Designing a minibinder against a retrotransposon gag domain-containing protein

The target is a retrotransposon gag domain-containing protein from the myrtle rust fungus Austropuccinia psidii MF-1, and the sequence used may cover just one domain.

Target sequence: MKAPECLDGTQPFKVRNFIQSCQLIFHNDPEKFSQDRNKVLYATSFLIDRTAKWIEPYLSNLTNQDPNYLLNSWKLFQSQLSTSFGDPNEVRKAEEELDSLRMEEGGHVSLYISFFRSLVS

Starting binder, 94 residues: SEIEIRKKILSEIKKELDIFEEIDDDSSLANKLNLLVAIRQIIKKLLPKEIYEKNKSKIKAIFLAWLLYFKNGGKLDKEEIFEDFENLLKKILN

Here is the predicted structure of the unmutated complex.
Amino acid sequence: MKAPECLDGTQPFKVRNFIQSCQLIFHNDPEKFSQDRNKVLYATSFLIDRTAKWIEPYLSNLTNQDPNYLLNSWKLFQSQLSTSFGDPNEVRKAEEELDSLRMEEGGHVSLYISFFRSLVS
Amino acid sequence: SEIEIRKKILSEIKKELDIFEEIDDDSSLANKLNLLVAIRQIIKKLLPKEIYEKNKSKIKAIFLAWLLYFKNGGKLDKEEIFEDFENLLKKILN
């Protein structure tokens, strides 16, 4: 499996590719990556320049075992990497999509009721 | 009590996870997103409004993290998502 390209934080479109590559690597070696901490530490080894500077404070406290500590959660790590260095339009669109799904389900029910009334009248 | 509220929310989340159907890759993403919406509705319904508003950013952060994870090809692990929400609820409901 091909290792991810190093991520210097200057090209937002590369962040998604980086995360996808990591997640594919984790999927193909689940024994090595059974713990999220191993996933996050693997990814940090490819961070350089701006992204290395960003993660450095967290690497200075390797004894923190809080499940919400950035090094202990792949979900939080990839989300904060995306919000800090990724395409902000993609993050905003993802949040809108999640909110829209709730509205679509409500609108779907509303559409269904309206459709039935249309047929009866 | 806050402990009973936490247990009730986790019970409802477990029910959603138990009935979740895994289908092919394309419908799997849509089903995963619907699962996130269902969990969010459970929390918004059962969590006292004052606690929800006080912790709104923490709650949104966990949903954004799972959303981005799924959109980037992540696979659902039912035990993992349950534990993530259990940990969140322990922090906000003691």
């Amino acid at each position: 499996m091909k290792a991810p390209e190093c991520l210097d934080g200057t090209q937002p479109f590369k962040v998604r590719n980086f995360i996808q590559s990591c997640q594919l690597i984790f999927h193909n070696d689940p024994e090595k990556f059974s713990q999220d901490r191993n996933k996050v530490l693997y990814a940090t080894s490819f961070l350089i320049d701006r992204t290395a500077k960003w993660i450095e404070p967290y690497l200075s406290n390797l004894t923190n075992q809080d499940p919400n500590y950035l090094l202990n959660s792949w979900k939080l790590f990839q989300s904060q990497l995306s919000t800090s260095f990724g395409d902000p339009n993609e993050v905003r669109k993802a949040e809108e999509e999640l909110d829209s799904l709730r509205m679509e389900e409500g609108g779907h029910v509303s559409l269904y009721i309206s459709f039935f009334r249309s047929l009866v009248s | 009590s806050e402990i009973e509220i936490r247990k009730k929310i986790l019970s409802e989340i477990k029910k959603e996870l138990d009935i979740f159907e895994e289908i092919d890759d394309d419908s799997s993403l849509a089903n995963k997103l619907n699962l996130l919406v269902a969990i969010r509705q459970i929390i918004k319904k059962l969590l006292p409004k004052e606690i929800y508003e006080k912790n709104k950013s923490k709650i949104k952060a966990i949903f954004l993290a799972w959303l981005l994870y799924f959109k980037n090809g992540g696979k659902l692990d039912k035990e993992e998502i349950f534990e993530d929400f259990e940990n969140l609820l322990k922090k906000i409901l003691n």

The site is mostly helical. It takes in the target's Arg16 to His27, Trp74 to Ser79, and Val91 onward into the loop at Leu101. The binder meets it mainly with helices 2 and 3, with further contacts from a loop and helix 4. All structures and binding outcomes here are computed by a model, and none is measured. Every replacement is in the binder, and each variant is built on, and compared with, the running best.

The first variant puts methionine in place of Lys71 and leucine in place of Lys75. In helix 3, Lys71 touches the target's Ala94, forms a salt bridge with Glu97 and hydrogen-bonds through its backbone to Arg16, while the loop residue Lys75 rests on the target's His27. Predicted binding is improved, and both replacements carry forward. Only the salt bridge is lost from these contacts. Removing two positive charges may help near the target's basic residues, as a close approach between binder Lys44 and target Arg102 also disappears.

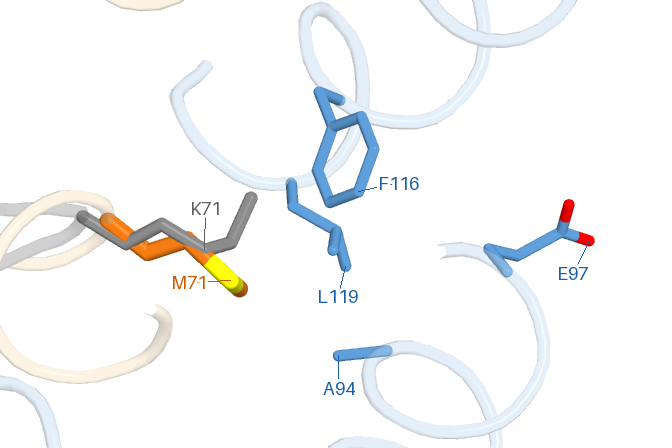
Methionine in place of Lys71, with the old side chain gray, the new one orange, and target residues including Ala94 and Glu97 blue. Here and below, any dashes link polar atoms that lie close in one sampled model; a bond that most other predictions lack is treated as absent in the text.

Next come arginine in place of Gln41, tyrosine in place of Ala65 and lysine in place of Leu75. Gln41 lies against the target's Met103 and Leu75 against His27. Ala65, in helix 3, sits on the target's Lys75, its backbone bonded to Gln78. The predicted loss is large, and the model finds no reliable pose. Tyrosine may not fit where alanine sits so close, though the added charges could also contribute.

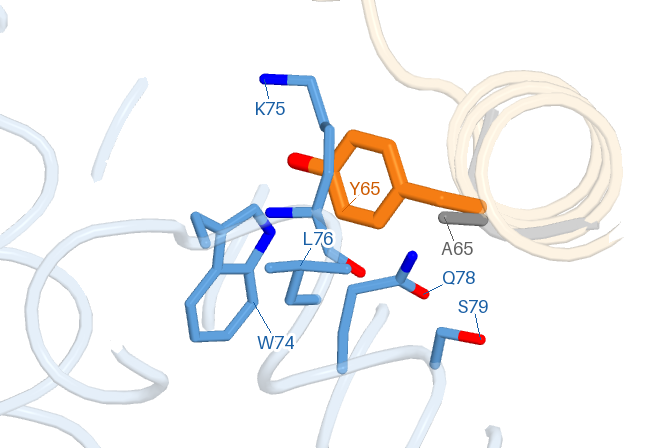
Tyrosine in place of Ala65, overlaid on the earlier pose near the target's Lys75, Leu76 and Gln78.

Helix 2 then takes histidine in place of Leu29 and aspartate in place of Ala38, which graze the target's Phe116 and Met103 respectively. This variant scores below the running best. His29 now lies against Phe116, and Asp38 has no stable partner. More polar side chains may suit these nonpolar neighbours poorly.

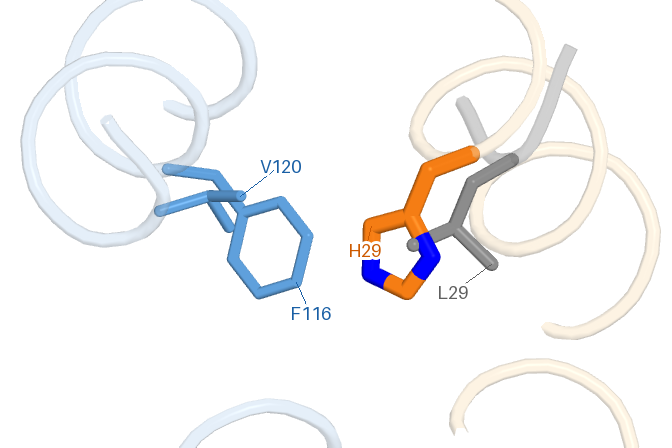
Histidine in place of Leu29, near the target's Phe116 and Val120.

Another variant has glutamate in place of Leu67, alanine in place of Met71 and phenylalanine in place of Glu80. Leu67 rests on the target's Ala94 and Leu98, and Met71 on Ala94. Glu80, in helix 4, pairs with the target's Lys75 but lies near the like-charged Asp36. Predicted binding is greatly reduced, with no dependable pose. A charge on a hydrophobic patch is a plausible cause, as is the missing salt bridge.

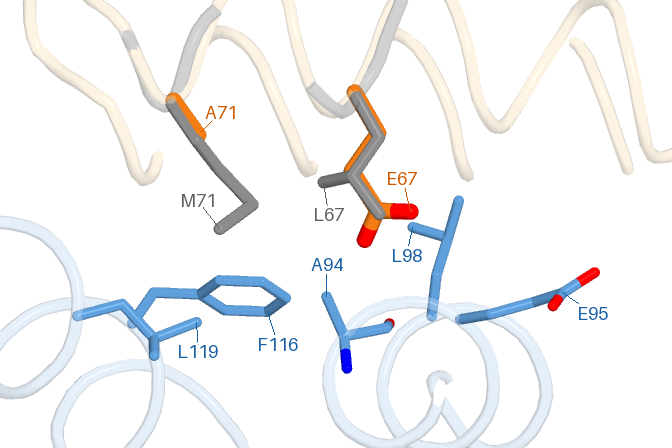
Alanine in place of Met71 and glutamate in place of Leu67, overlaid on the earlier pose near the target's Ala94, Glu95 and Leu98.

Tyrosine in place of Asp26 comes with glutamine in place of both Trp66 and Leu68. Asp26, in a loop, has no lasting target contact, whereas Trp66 leans on the target's Lys75 and Leu68 on Ser79. The result is a predicted gain, and all three replacements join the running best. Each glutamine keeps its predecessor's partner and adds a hydrogen bond to it, so amides seem well matched to this polar stretch. Tyr26 remains without a partner. Elsewhere, binder Asn34 gains a hydrogen bond to the backbone of target Val109.

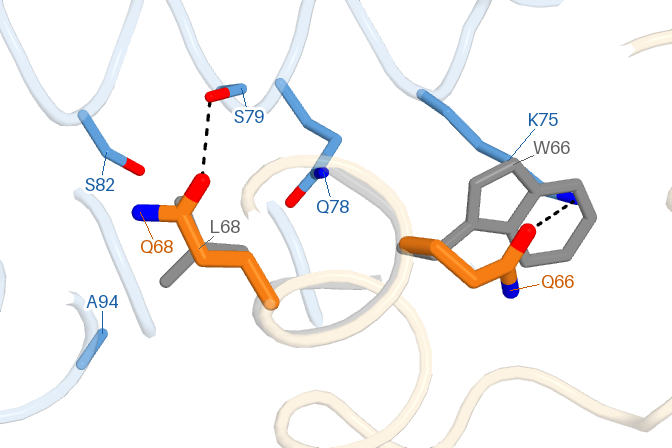
Glutamine in place of Leu68 and Trp66, with the target's Lys75, Gln78 and Ser79.

The next variant has tyrosine in place of Asn34 and glutamine in place of Asn72. Asn34, in helix 2, bonds to the target backbone at Gly107 and Val109. Asn72, in helix 3, nestles against the target's Ile19 and Gln20 and bonds to Arg16, Gln78 and Gln23. The pair scores far below the running best. Tyr34 merely touches Val109, and Gln72 loses the bonds to Arg16 and Gln78. Asparagine's short amide probably has the reach these partners need.

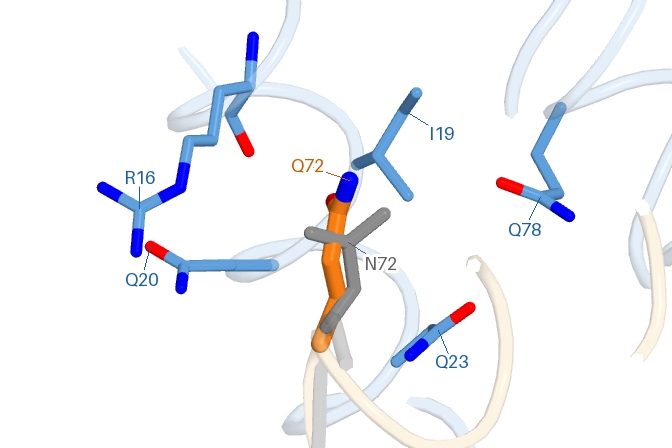
Glutamine in place of Asn72, among the target's Arg16, Ile19, Gln20, Gln23 and Gln78.

Tyrosine in place of Leu64 is paired with glutamate in place of Asp84. Leu64 covers the target's Ala94 and Glu95, and Asp84 forms a salt bridge with the target's Lys75. A large predicted loss follows. Tyr64 gains hydrogen bonds to Glu95 and Asp99 but leaves Ala94, while Glu84 keeps the bridge but nears the target's acidic Asp36. Binder Asn34 and Arg40 each lose a bond to the target backbone, suggesting that the longer side chains disturb the wider fit.

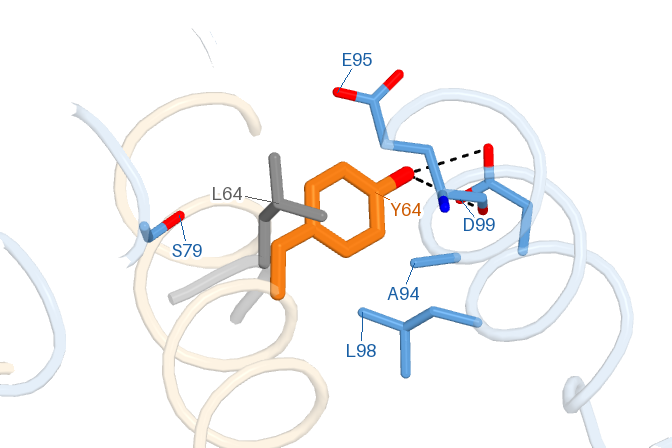
Tyrosine in place of Leu64, near the target's Ala94, Glu95, Leu98 and Asp99.

Then come phenylalanine in place of Arg40 and tyrosine in place of Lys60. From helix 2, Arg40 bonds to the target backbone at Leu98 and Leu101, and from helix 3, Lys60 pairs with the target's Asp99. Predicted binding drops sharply. The binder shifts, with Phe40 against Arg102 and Tyr60 hydrogen-bonded to Asp99. Phenylalanine cannot donate hydrogen bonds to backbone carbonyls, which may remove an anchor at the end of this target helix.

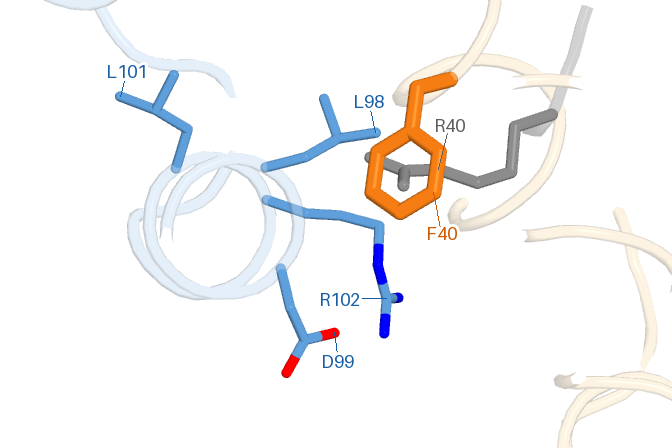
Phenylalanine in place of Arg40, beside the target's Leu98, Leu101 and Arg102.

One variant combines proline in place of Ala65, arginine in place of Glu80 and glutamate in place of Lys91. Ala65 touches the target's Lys75 and Leu76, Glu80 pairs with its Lys39 and Lys75, and Lys91 with its Asp66. Predicted binding is reduced. Arg80 trades two lysine partners for Asp36, Glu91 loses contact, and Pro65 keeps the backbone bond to Gln78. Fewer salt bridges, or proline straining helix 3, could account for it.

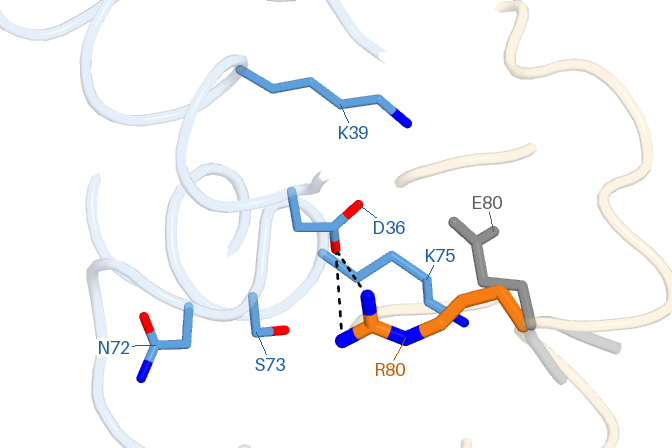
Arginine in place of Glu80, with the target's Asp36, Lys39 and Lys75.

The following variant carries tryptophan in place of Ala61, valine in place of Phe63 and alanine in place of Asp84. Ala61 has no steady partner, Phe63 lies on the target's Leu98, and Asp84 pairs with the target's Lys75. It scores well below the running best. Trp61 reaches Leu76, but Val63 hardly meets Leu98 and Ala84 makes no lasting contact. The lost packing and charge pair may outweigh the new contact, or tryptophan may crowd the interface.

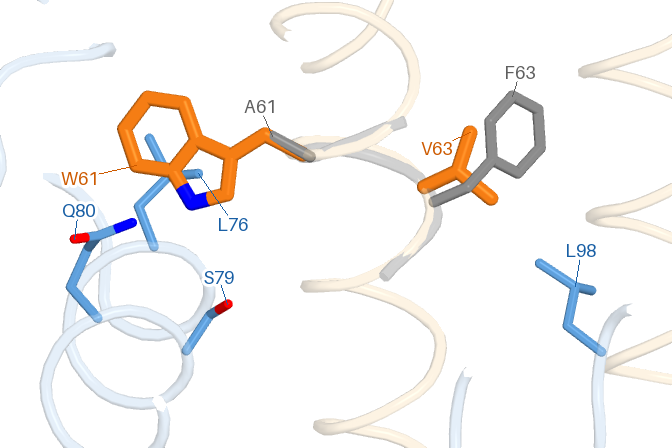
Tryptophan in place of Ala61 and valine in place of Phe63, near the target's Leu76 and Leu98.

Proline in place of Val37 goes with leucine in place of Ile62. Val37, in helix 2, contacts the target's Leu101, Arg102, Met103 and Val109, while Ile62 just brushes Leu76. Predicted binding is essentially unchanged, so the running best stays. Pro37 retains Leu101 and Met103, perhaps the contacts that matter most, and Leu62 has no steady partner. Both binder Asn34 and Asn72 lose a hydrogen bond, and the contacts do not explain why this costs so little.

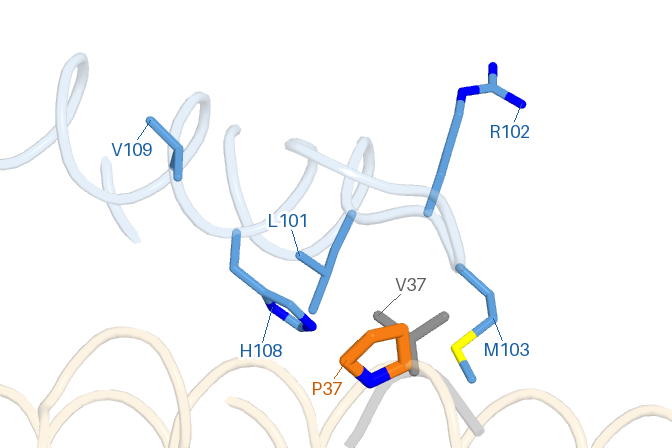
Proline in place of Val37, by the target's Leu101, Arg102, Met103 and Val109.

Next are lysine in place of Arg40, which bonds to the target backbone at Leu98 and Leu101, and leucine in place of Ile81, which skims the target's Lys75. The variant scores level with the running best and is not kept. Lys40 preserves the bond to Leu98, and Leu81 stays peripheral. Set beside the phenylalanine variant, this suggests that a positively charged donor is enough at position 40.

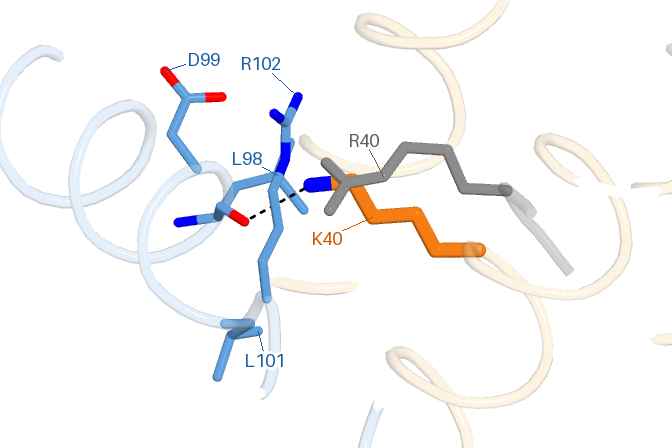
Lysine in place of Arg40, near the target's Leu98 and Leu101.

Glutamine in place of Tyr69 accompanies isoleucine in place of Glu80. Tyr69, in helix 3, lies against the target's Gln23, Trp74 and Lys75, and Glu80 pairs with its Lys39 and Lys75. Predicted binding is much reduced, and no convincing pose emerges. Losing either the ring's broad surface or the salt bridges could be responsible.

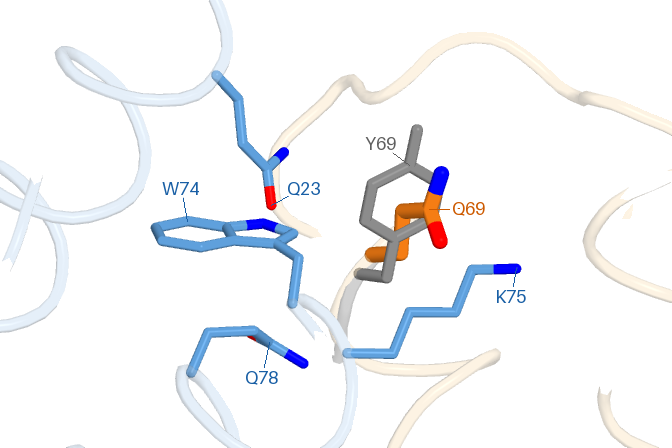
Glutamine in place of Tyr69, overlaid on the earlier pose by the target's Gln23, Trp74 and Lys75.

Phenylalanine in place of Ala65 is tried with glutamine in place of Gly74. Ala65 sits against the target's Lys75, Leu76 and Gln78, and the loop residue Gly74 lightly touches its Gln23. There is a large predicted loss, with no trustworthy pose. As with tyrosine, a ring may lack room at position 65, and the loop may also depend on glycine's flexibility.

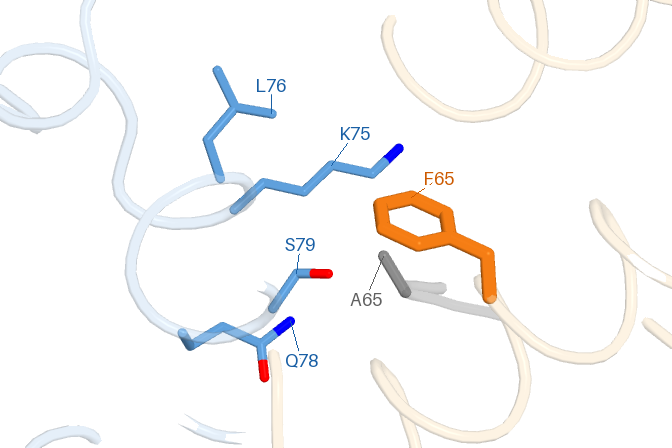
Phenylalanine in place of Ala65, with the target's Lys75, Leu76, Gln78 and Ser79.

Serine in place of Ala65 then comes with lysine in place of Asn72. Ala65 bonds through its backbone to the target's Gln78, and Asn72 bonds to the same residue as well as Arg16 and Gln23. This variant falls far below the running best, and the model cannot place it reliably. Lysine would bring a positive charge toward Arg16 and remove the amide. Serine adds little bulk, but its polarity may also be unwelcome.

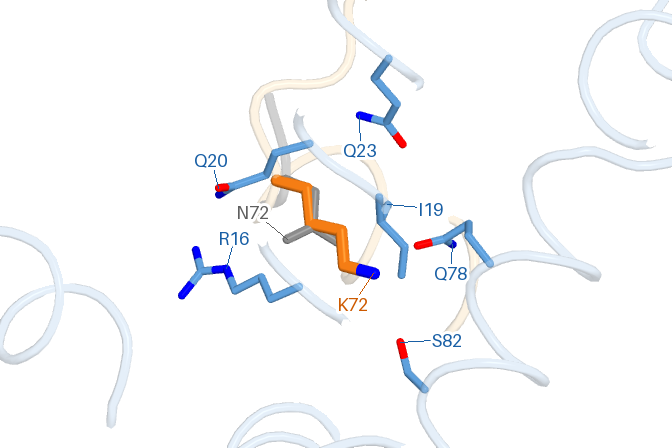
Lysine in place of Asn72, overlaid on the earlier pose near the target's Arg16, Gln20, Gln23 and Gln78.

Another combination is glutamine in place of Leu33, lysine in place of Gln41 and tryptophan in place of Tyr69. Leu33 grazes the target's Leu101 and Val109, Gln41 grazes Met103, and Tyr69 fits against Gln23, Trp74 and Lys75. Predicted binding is heavily reduced, leaving the pose uncertain. Tyr69 is the most engaged of the three, so its site may need tyrosine's particular shape, although its effect is not isolated.

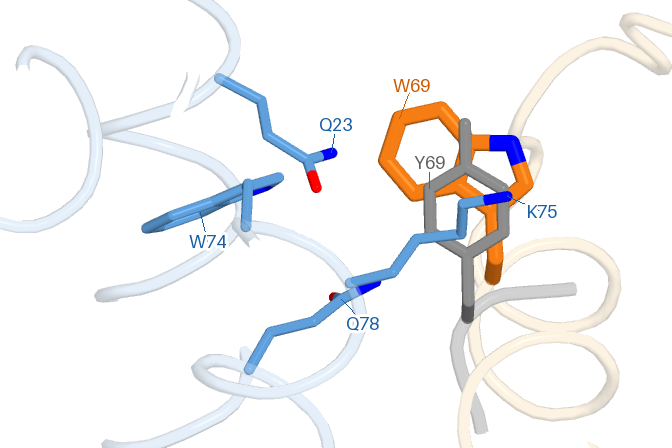
Tryptophan in place of Tyr69, among the target's Gln23, Trp74, Lys75 and Gln78.

Helix 3 next takes threonine in place of Ala61, which has no stable contact, and phenylalanine in place of Leu67, which rests on the target's Ala94 and Leu98. Predicted binding is improved, and this becomes the running best. Phe67 keeps both partners and extends to Glu97 and Leu101, while Thr61 only brushes Leu76. Fuller coverage of the hydrophobic patch is the likely reason, consistent with the predicted loss when glutamate occupies position 67.

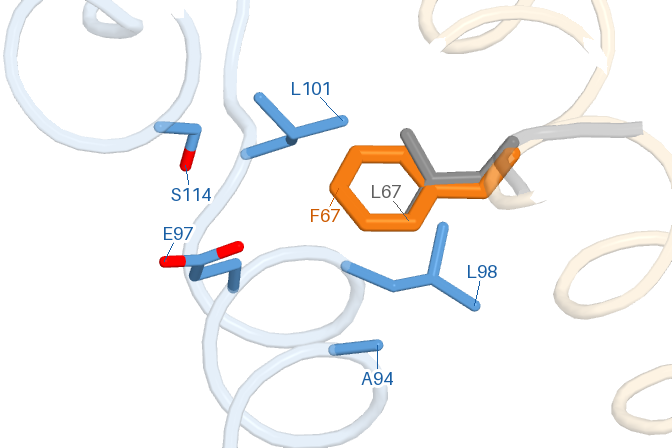
Phenylalanine in place of Leu67, with the target's Ala94, Glu97, Leu98 and Leu101.

Serine in place of Asn34 is joined by glutamate in place of Leu64. Asn34 bonds to the backbone of the target's Val109, and Leu64 now spans its Ala94, Glu95 and Leu98. The predicted loss is large. The pose moves, Ser34 scarcely reaches Val109, and Glu64 faces the like charge of Glu95. Repulsion and lost packing probably add to the cost of the missing bond.

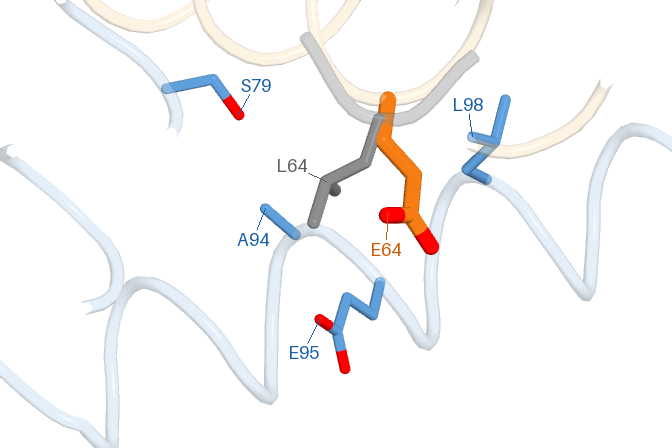
Glutamate in place of Leu64, near the target's Ala94, Glu95 and Leu98.

Methionine in place of Leu33 comes with asparagine in place of Lys91. Leu33 now touches the target's Leu111, and Lys91 only skims its Asn68. Predicted binding is about the same, and neither replacement is kept. Met33 has no steady contact and Asn91 stays marginal, so both positions seem to contribute little here.

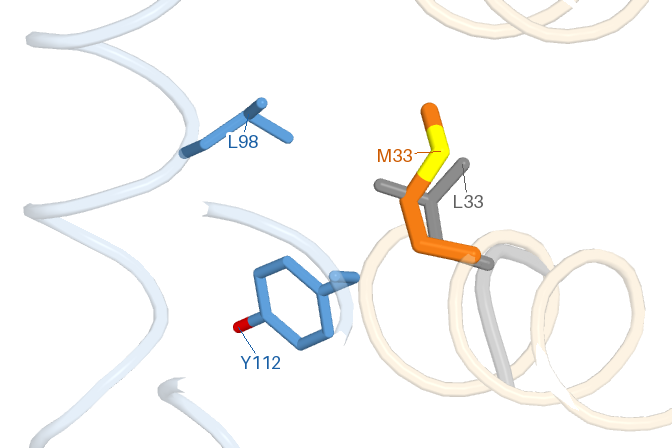
Methionine in place of Leu33, with the old binder overlaid on the new pose, near the target's Leu98 and Tyr112.

The best design overall carries Tyr26, Thr61, Gln66, Phe67, Gln68, Met71 and Leu75. It scores far above the starting binder, and its interface is predicted with confidence.

Final sequence: SEIEIRKKILSEIKKELDIFEEIDDYSSLANKLNLLVAIRQIIKKLLPKEIYEKNKSKIKTIFLAQFQYFMNGGLLDKEEIFEDFENLLKKILN

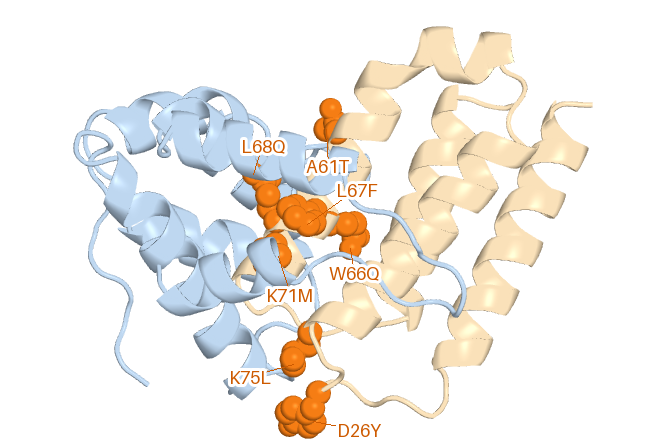
The whole final complex, with the target pale blue, the binder pale orange and side chains that differ from the start as orange spheres.

Replacements always come in groups here, so preferences at single positions are inferences. The predictions favor a binder whose helix 3 carries most of the interface, with hydrophobic Phe63, Leu64 and Phe67 covering the target's patch of Ala94, Leu98 and Leu101. Facing the target's Lys75 to Ser79, they favor small Ala65 and hydrogen-bonding glutamines at 66 and 68. Binder Tyr69 suits the target's Gln23 and Trp74, Asn72 suits its Arg16 and Gln20, and uncharged side chains are preferred at binder positions 71 and 75.

On the flanks, the predictions favor binder Asn34 and an arginine or lysine at 40 for bonding to the target backbone, and Glu80 and Asp84 for pairing with the target's lysines. They disfavor acids at binder positions 64 and 67, bulk at 64 and 65, and longer side chains at 72. Exchanging Tyr69, or removing the donor at 40 or the acid at 80, is also best avoided.